Student: What chemical problem does this site pose?

Tutor: The target, a probable nicotinate-nucleotide adenylyltransferase from Actinomycetota, offers a pocket lined with histidines, serines and exposed backbone, with both positive and negative charges nearby. A binder must make up for the water it displaces from these groups. Every structure and binding effect we discuss is computed, not measured.

Student: Here is the target: MSSAGGAAIGVLGSAFNPPHLGHLALAQEAAWQLGLEEVILVPTGNAPHKRIAEDPGREVRMEMTELAAADDDRFSVSALEVEREGPSYTYETLEALAEERADRELVFVMGADAAVGLESWRQPERVVELANIAVARRAGVSDAEVAATMRSLGCEGRATMLEMPQFGVSSSTVRERAGQGRPLRYLVPDAVAEMIEERGIYR

And the starting nanobody, numbered sequentially: EVKLVESGGGLVQPGGSLRLSCAASGSIFRDYDMGWYRQTPGKQRDLVADITDVGKTNYGDSVKGRFTISRDNTKNTVYLQMNSLKPEDTAVYYCYGDHELGEPLWGQGTQVTVSS

The two are predicted to dock like this:
């Protein structure tokens, strides 16, 4: 993690629909365990070839993500994908970030359940060329499954397993609760919960 | 390597029924939204149905009331029950899986042909 002139920068991509405490815990664990200078949160613009479920719009998701990051100076939010006209692919986002942060190493942060699917992404070899990989362990996904995927992509020595507690919160859970009028406190940051309630998002 | 494998396609008469299955290998299923798109030659993929990791369903307008999506997390399998099939349902049906932190995963597709 020390091939550039400073500490590495984490990248965490998601639709953030909405952002929730599981996302922030993952970003925090990556930053702490790997000594990252910052973690860039990248809301999805347009998902490749599918709809984003119950999407309030990419500008709304961007705004919620900014609220989620606002009280923690370790986190920043990139509009790269939201501003892109076409489908969002991770390799293109990493190319843009590598150019913007030319002297810094990138660490792409993902859960183990997402990581074992990496071979099916668009240009996965380019993803692992542009960034080291940090993988948070998930129940039901073994280290061996993750290692096999990283080996098949030629990046096993540049993939790191992260320790973190398992969070049972998903964006789908938050959206369902919001639609029911149930409290969102302790599932999402308070500012995000307030915005969802005030604007009637997911109702 | 994680793979999505569709089965259950084939030839059926108008008014008939088919059940598609999509089995996920590996450990991806529980936290994934799952679903089906379909495609005819020369056209973009159209949403057929999807189901979130918490079980909320959504259907394309042309299949509402005729198709039912369901999932069995213990078998890592998503199903599409297709009733009252019409010739315009003829297409290649693709299973997909989507995780909050990843790009969508797609199966290779299974042909459904509705023809007398």
């Amino acid at each position: 993690m020390s091939s550039a002139g400073g500490a590495a920068i984490g990248v965490l991509g998601s639709a953030f629909n909405p952002p929730h405490l599981g996302h922030l815990a993952l970003a925090q664990e990556a930053a702490w365990q790997l000594g990252l200078e910052e973690v860039i949160l990248v809301p999805t613009g347009n998902a490749p070839h599918k709809r984003i479920a119950e999407d309030p719009g990419r500008e709304v998701r961007m705004e919620m993500t900014e609220l989620a990051a606002a009280d923690d100076d370790r986190f920043s939010v990139s509009a790269l994908e939201v501003e892109r006209e076409g489908p969002s692919y991770t390799y293109e986002t990493l190319e843009a970030l590598a150019e913007e942060r030319a002297d810094r190493e990138l660490v792409f942060v993902m859960g183990a359940d997402a990581a074992v699917g990496l071979e099916s992404w668009r240009q996965p070899e380019r993803v692992v060329e542009l960034a080291n990989i940090a993988v948070a362990r998930r129940a039901g996904v073994s280290d061996a499954e993750v290692a096999a995927t990283m080996r098949s992509l030629g990046c096993e020595g540049r993939a790191t397993m992260l320790e973190m507690p398992q969070f049972g919160v998903s964006s789908s859970t938050v959206r369902e609760r919001a639609g029911q009028g149930r409290p969102l406190r302790y599932l999402v940051p308070d500012a995000v919960a307030e915005m969802i309630e005030e604007r009637g998002i997911y109702r | 390597e994680v793979k999505l494998v569709e089965s259950g396609g084939g030839l059926v008469q108008p008014g008939g029924s088919l059940r598609l299955s999509c089995a996920a290998s590996g450990s991806i299923f529980r936290d994934y939204d799952m679903g089906w798109y379909r495609q005819t030659p020369g056209k973009q993929r159209d949403l057929v149905a999807d189901i979130t990791d918490v079980g909320k369903t959504n259907y394309g307008d042309s299949v509402k009331g005729r198709f039912t999506i369901s999932r069995d997390n213990t078998k890592n399998t998503v199903y599409l029950q297709m009733n009252s099939l019409k010739p315009e349902d003829t297409a290649v049906y693709y299973c997909y899986g989507d995780h909050e932190l990843g790009e969508p995963l797609w199966g290779q597709g299974t042909q459904v042909t509705v023809s007398s």

In the first round, how would binding shift if the binder took on E100L?

Tutor: It would probably weaken sharply. E100, in CDR3, hydrogen-bonds to the target's H20, H23 and S171. Leucine's side chain cannot do that, which may be why no reliable binding arrangement emerges.

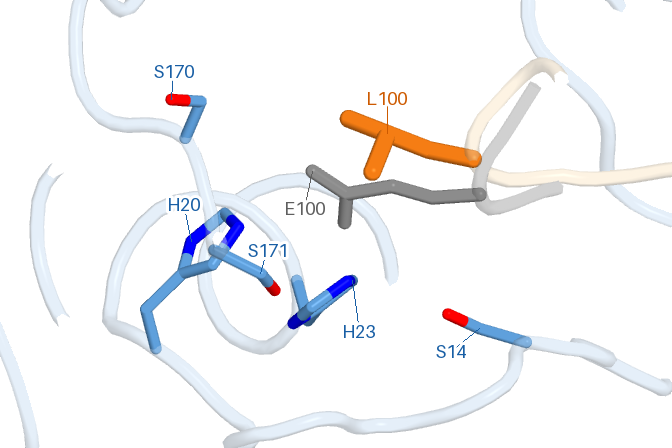
E100L near target S14, H20, H23 and S171, with the old side chain gray, the new one orange and target residues blue. Throughout, dashed lines are the polar contacts of just the one model drawn; only those that persist from model to model count as bonds in the text.

Student: Should I expect G102S to boost binding?

Tutor: No, expect a steep decline. This CDR3 glycine only grazes target W121, whereas serine rests against W121 and A114. Binder H99 loses its own contact with A114, so perhaps the loop has little room for a side chain here.

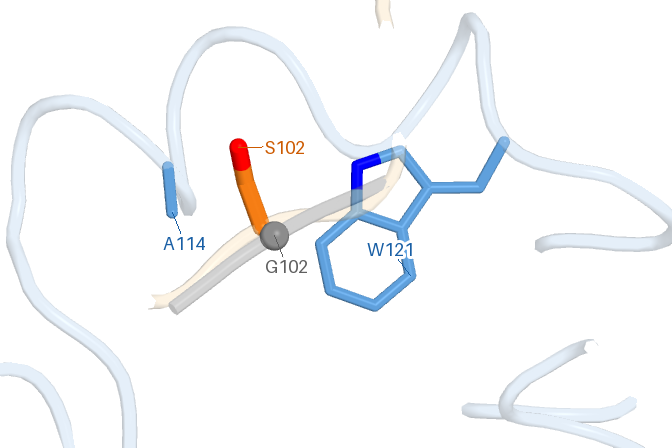
G102S with target A114 and W121.

Student: Is binding impaired by D33Q?

Tutor: No, it is predicted to be preserved. The CDR1 aspartate hardly reaches target S172 and R175. Glutamine hydrogen-bonds to the backbone of target R51, but binder Y37 loses its bond there, so the trade may be even. We keep the parent sequence.

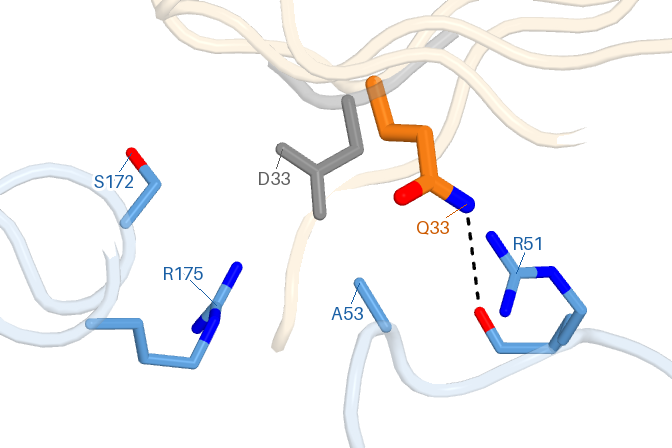
D33Q with target R51, S172 and R175.

Student: After S27M, D53N and L105M together, does binding go down?

Tutor: Yes, in the prediction it does. In CDR1, methionine gives up serine's hydrogen bonds to target G140 and E145. In CDR2, N53 keeps the bond to target S172 but not S170, and in CDR3, M105 slips off target G117. Any of these could contribute.

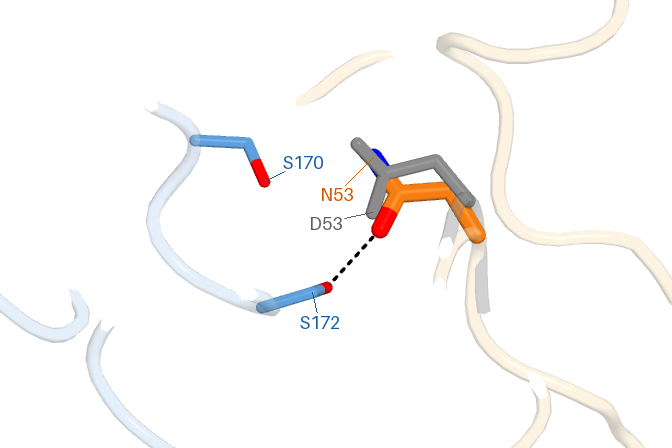
D53N with target S170 and S172.

Student: Is combining Y32F, G102N and L105I deleterious?

Tutor: Yes, it is computed to be. In CDR1, F32 still lies against target D113 but lacks the hydroxyl to bond with its backbone. N102 gains a hydrogen bond to target T44, while I105 only brushes G117. The effects cannot be separated.

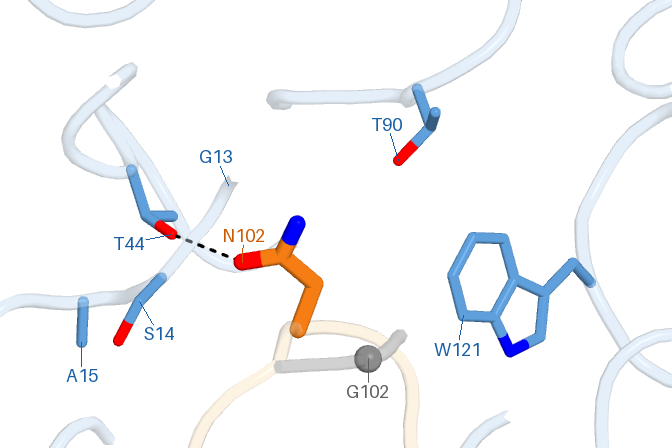
G102N with target T44, T90 and W121.

Student: Could D31N weaken the interaction?

Tutor: Unlikely; it should strengthen it. This CDR1 aspartate forms a salt bridge with target R138 but sits near the negative D113. Asparagine surrenders the bridge and hydrogen-bonds to D113. Turning repulsion into attraction apparently outweighs the loss, and this becomes the parent sequence.

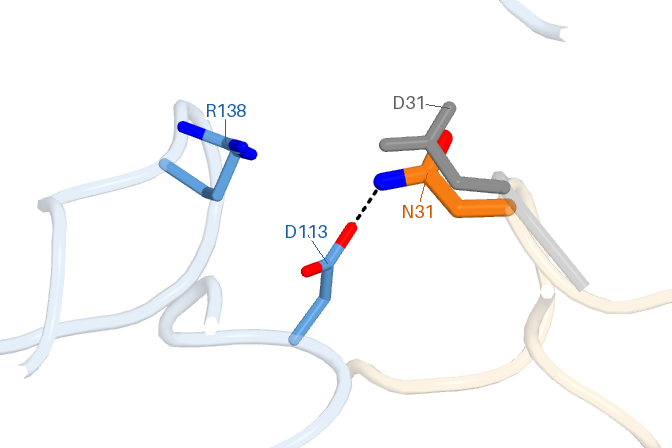
D31N with target D113 and R138.

Student: How would binding shift with T52Q, L101E and L105G?

Tutor: It would probably strengthen. In CDR2, T52 scarcely meets the target, while the longer glutamine reaches A53 and hydrogen-bonds to E54 and R175. L101 sits loosely in the pocket, whereas glutamate bonds to the backbone of target G111, despite the nearby charge of D113. G105 gives up leucine's contact with target G117. This round cannot divide the credit, and all three mutations join the parent sequence.

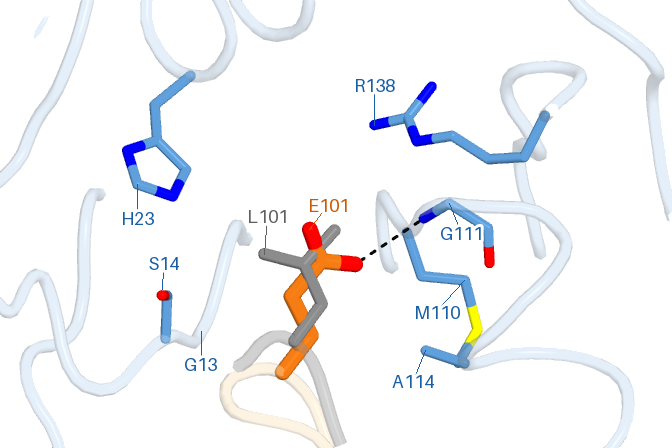
L101E with target G13, H23, G111 and R138.

Student: Should I expect Y32Q to boost binding?

Tutor: No, expect a decline. Tyrosine lies against target D113 and hydrogen-bonds to its backbone, while glutamine makes no lasting contact. Polarity alone seems insufficient without the ring's reach and shape.

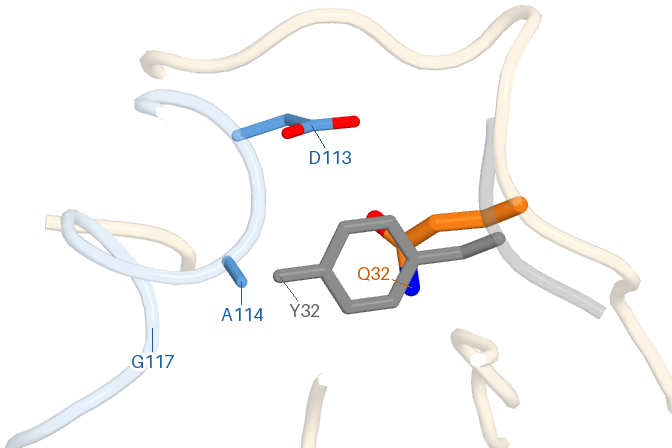
Y32Q with target D113, A114 and G117.

Student: Is binding impaired by E100M?

Tutor: Yes, severely, in the model. Methionine keeps the backbone hydrogen bond to target A15, but only presses against S171, where glutamate forms a hydrogen bond. As with leucine, a greasy side chain seems a poor match for this polar spot.

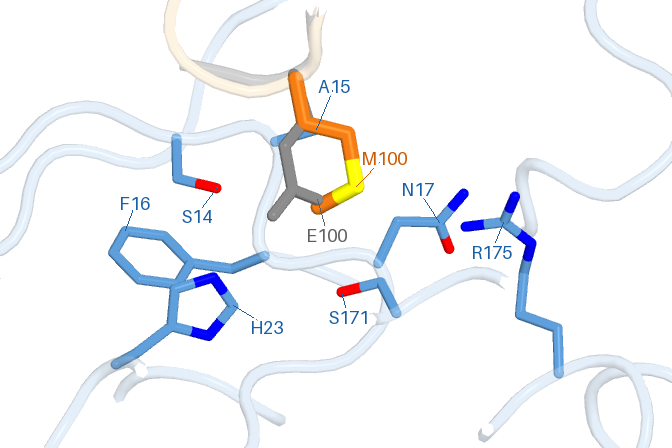
E100M with target A15, H23 and S171.

Student: After S27R, D53Q and K56Y, does binding go down?

Tutor: Yes, a large drop is predicted. R27 trades serine's hydrogen bonds for a salt bridge with target E145, and Q53 touches target S172 without bonding to it. In CDR2, Y56 replaces lysine's salt bridge to target E54 with a hydrogen bond. Binder Y32 also leaves D113, so the cause could lie in several places.

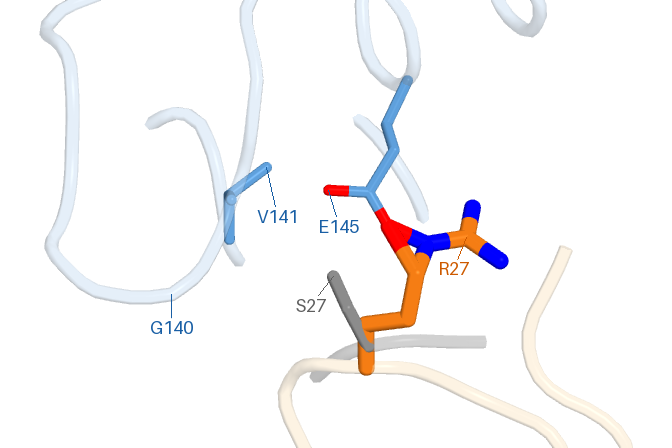
S27R with target G140, V141 and E145.

Student: Is the set D50T, N58S and P104V deleterious?

Tutor: Yes, according to the prediction. In CDR2, D50 pairs with target R51 and N58 rests against it, while P104 in CDR3 touches target K50. None of the replacements holds a stable contact, and binder D98 loses its salt bridge to K50. A looser grip on this basic loop is a plausible cause.

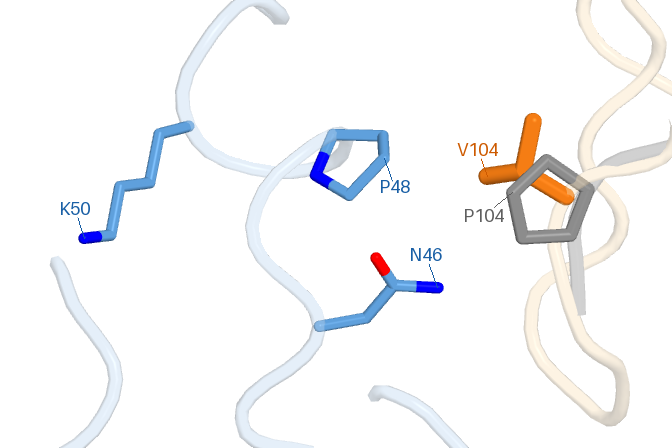
P104V with target N46, P48 and K50.

Student: Could I28L, Y32N and V54E weaken the interaction?

Tutor: Yes, they likely weaken it greatly. In CDR1, I28 nestles against target D113, V116 and V141, but L28 and N32 merely skim D113. In CDR2, position 54 trades contact with target S172 for a hydrogen bond to T173, bringing a negative charge near E176. The whole binder shifts, obscuring individual effects.

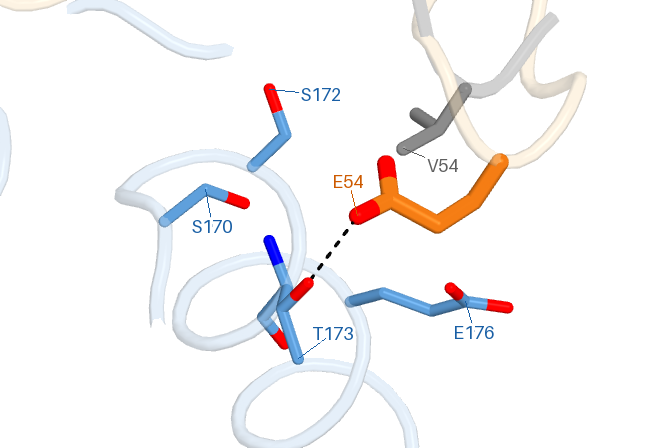
V54E with target S172, T173 and E176.

Student: How would binding shift with E101Q?

Tutor: It would probably not shift. Glutamine keeps the hydrogen bond to the backbone of target G111, adds bonds to those of G13 and V109, and removes the charge near D113. The charge therefore seems dispensable, though the extra bonds bring no clear gain. The parent sequence keeps E101.

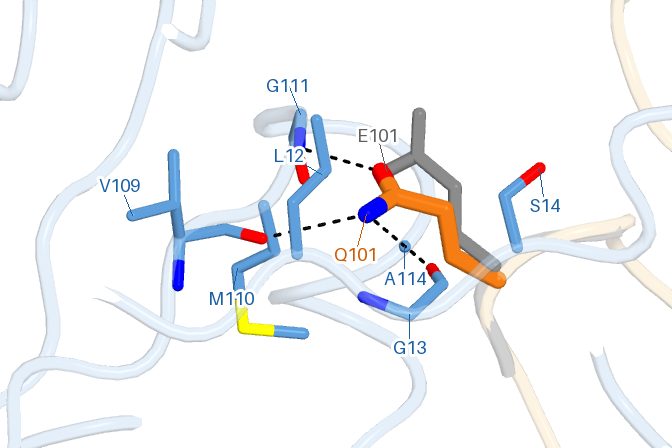
E101Q with target G13, V109 and G111.

Student: Should I expect Y32I, E101D and G102M to boost binding?

Tutor: No, expect a major decline. I32 loses target D113, and the shorter D101 bonds to target S14 instead of G111. M102 leans on target A114 and G117, giving up glycine's backbone bond to K50. The binder also moves, and no single mutation can be blamed.

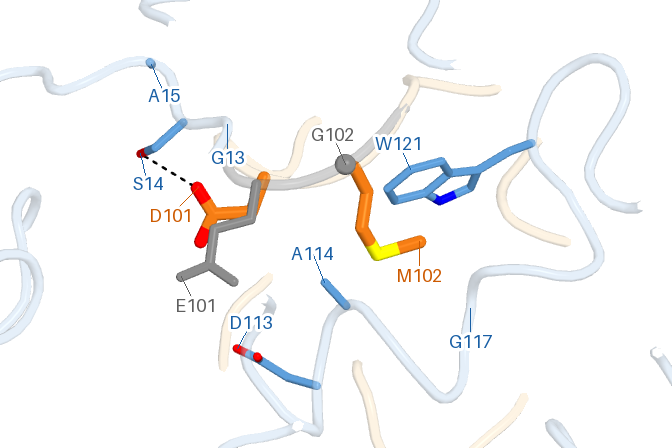
E101D and G102M with target S14, A114 and G117.

Student: Is binding impaired by N58R?

Tutor: No, it should be preserved. Arginine still lies against target R51 and adds a hydrogen bond to its backbone. However, it brings like charges together, and binder D50 loses its salt bridge to R51. These effects may cancel, and the parent sequence stays.

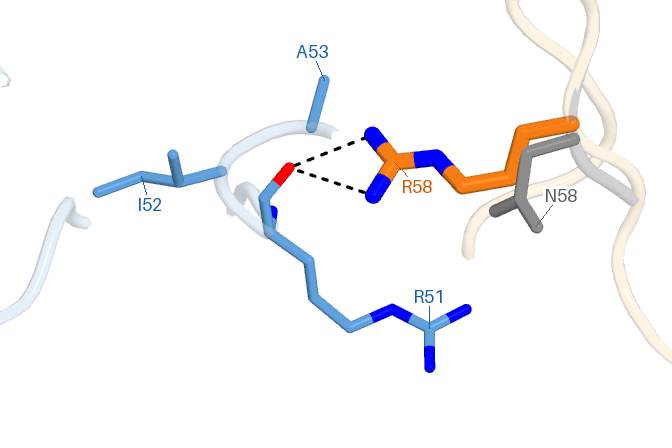
N58R with target R51, I52 and A53.

Student: After D50Y, E100D and E103Y, does binding go down?

Tutor: Yes, it is predicted to fall steeply. Y50 exchanges the salt bridge with target R51 for contact with I52. In CDR3, E103 hydrogen-bonds to target T90 and the R122 backbone, while tyrosine bonds to E81 instead. D100 bonds to target H20, H23 and S171, but the binder shifts, and aspartate's own effect remains unknown.

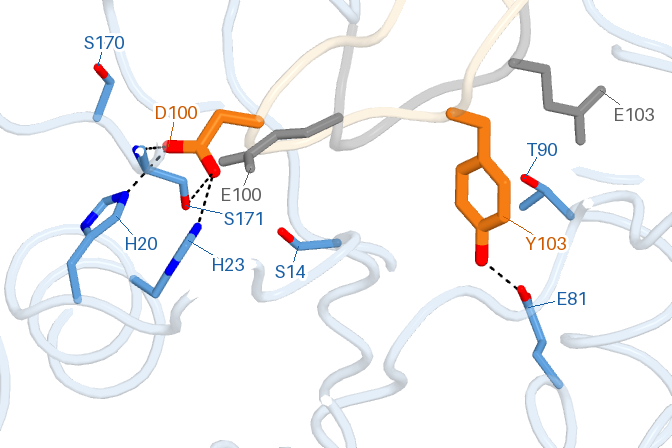
E100D and E103Y with target H20, H23, E81, T90 and S171.

Student: Is E101L deleterious?

Tutor: Yes, strongly so in the prediction. Restoring leucine removes the hydrogen bond to target G111 and leaves only glancing contacts. Since glutamine does about as well as glutamate, a polar group that reaches this backbone seems to be what counts. It also suggests that L101E contributes to the earlier combined gain.

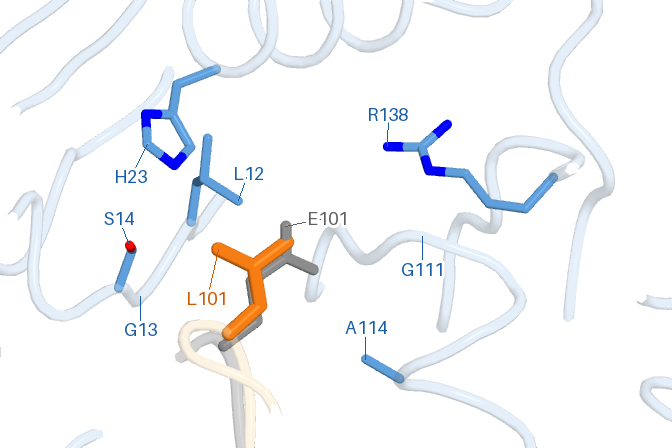
E101L with target G13, H23, G111 and A114.

Student: Which design comes out best overall?

Tutor: The one carrying D31N, T52Q, L101E and L105G, which has a confidently modelled interface and is predicted to bind better than the start: EVKLVESGGGLVQPGGSLRLSCAASGSIFRNYDMGWYRQTPGKQRDLVADIQDVGKTNYGDSVKGRFTISRDNTKNTVYLQMNSLKPEDTAVYYCYGDHEEGEPGWGQGTQVTVSS

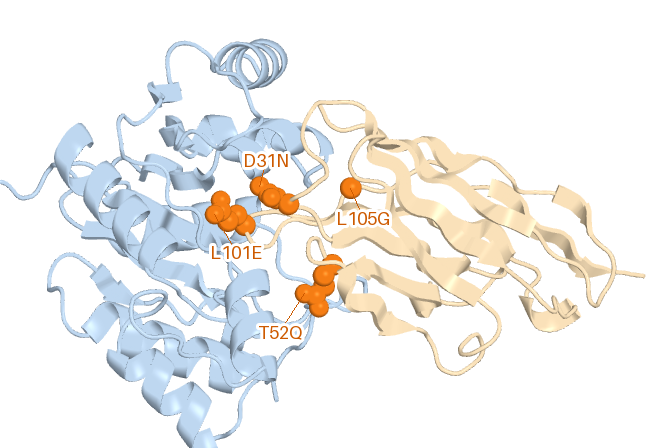
The final complex, with the target pale blue, the binder pale orange and side chains that differ from the start as orange spheres.

Student: So what does this target want from a binder?

Tutor: The predictions favor a polar CDR3 in the pocket, with glutamate at 100 near target S171, glutamate or glutamine at 101 reaching the G111 backbone, and glycine at 102. Beside target D113, they favor a neutral hydrogen-bonding asparagine at 31 and tyrosine at 32.

Evidence from combined mutations is less certain, but supports glutamine at 52 and keeping the binder's S27, I28, D53, K56, E103 and P104. Binder D50 and D98 complement the target's basic R51 and K50, while positions 33 and 58 tolerate the changes tried.

The predictions argue against hydrophobic side chains at 100 or 101, added bulk at 102, replacing the tyrosine at 32, and a negative charge at 31.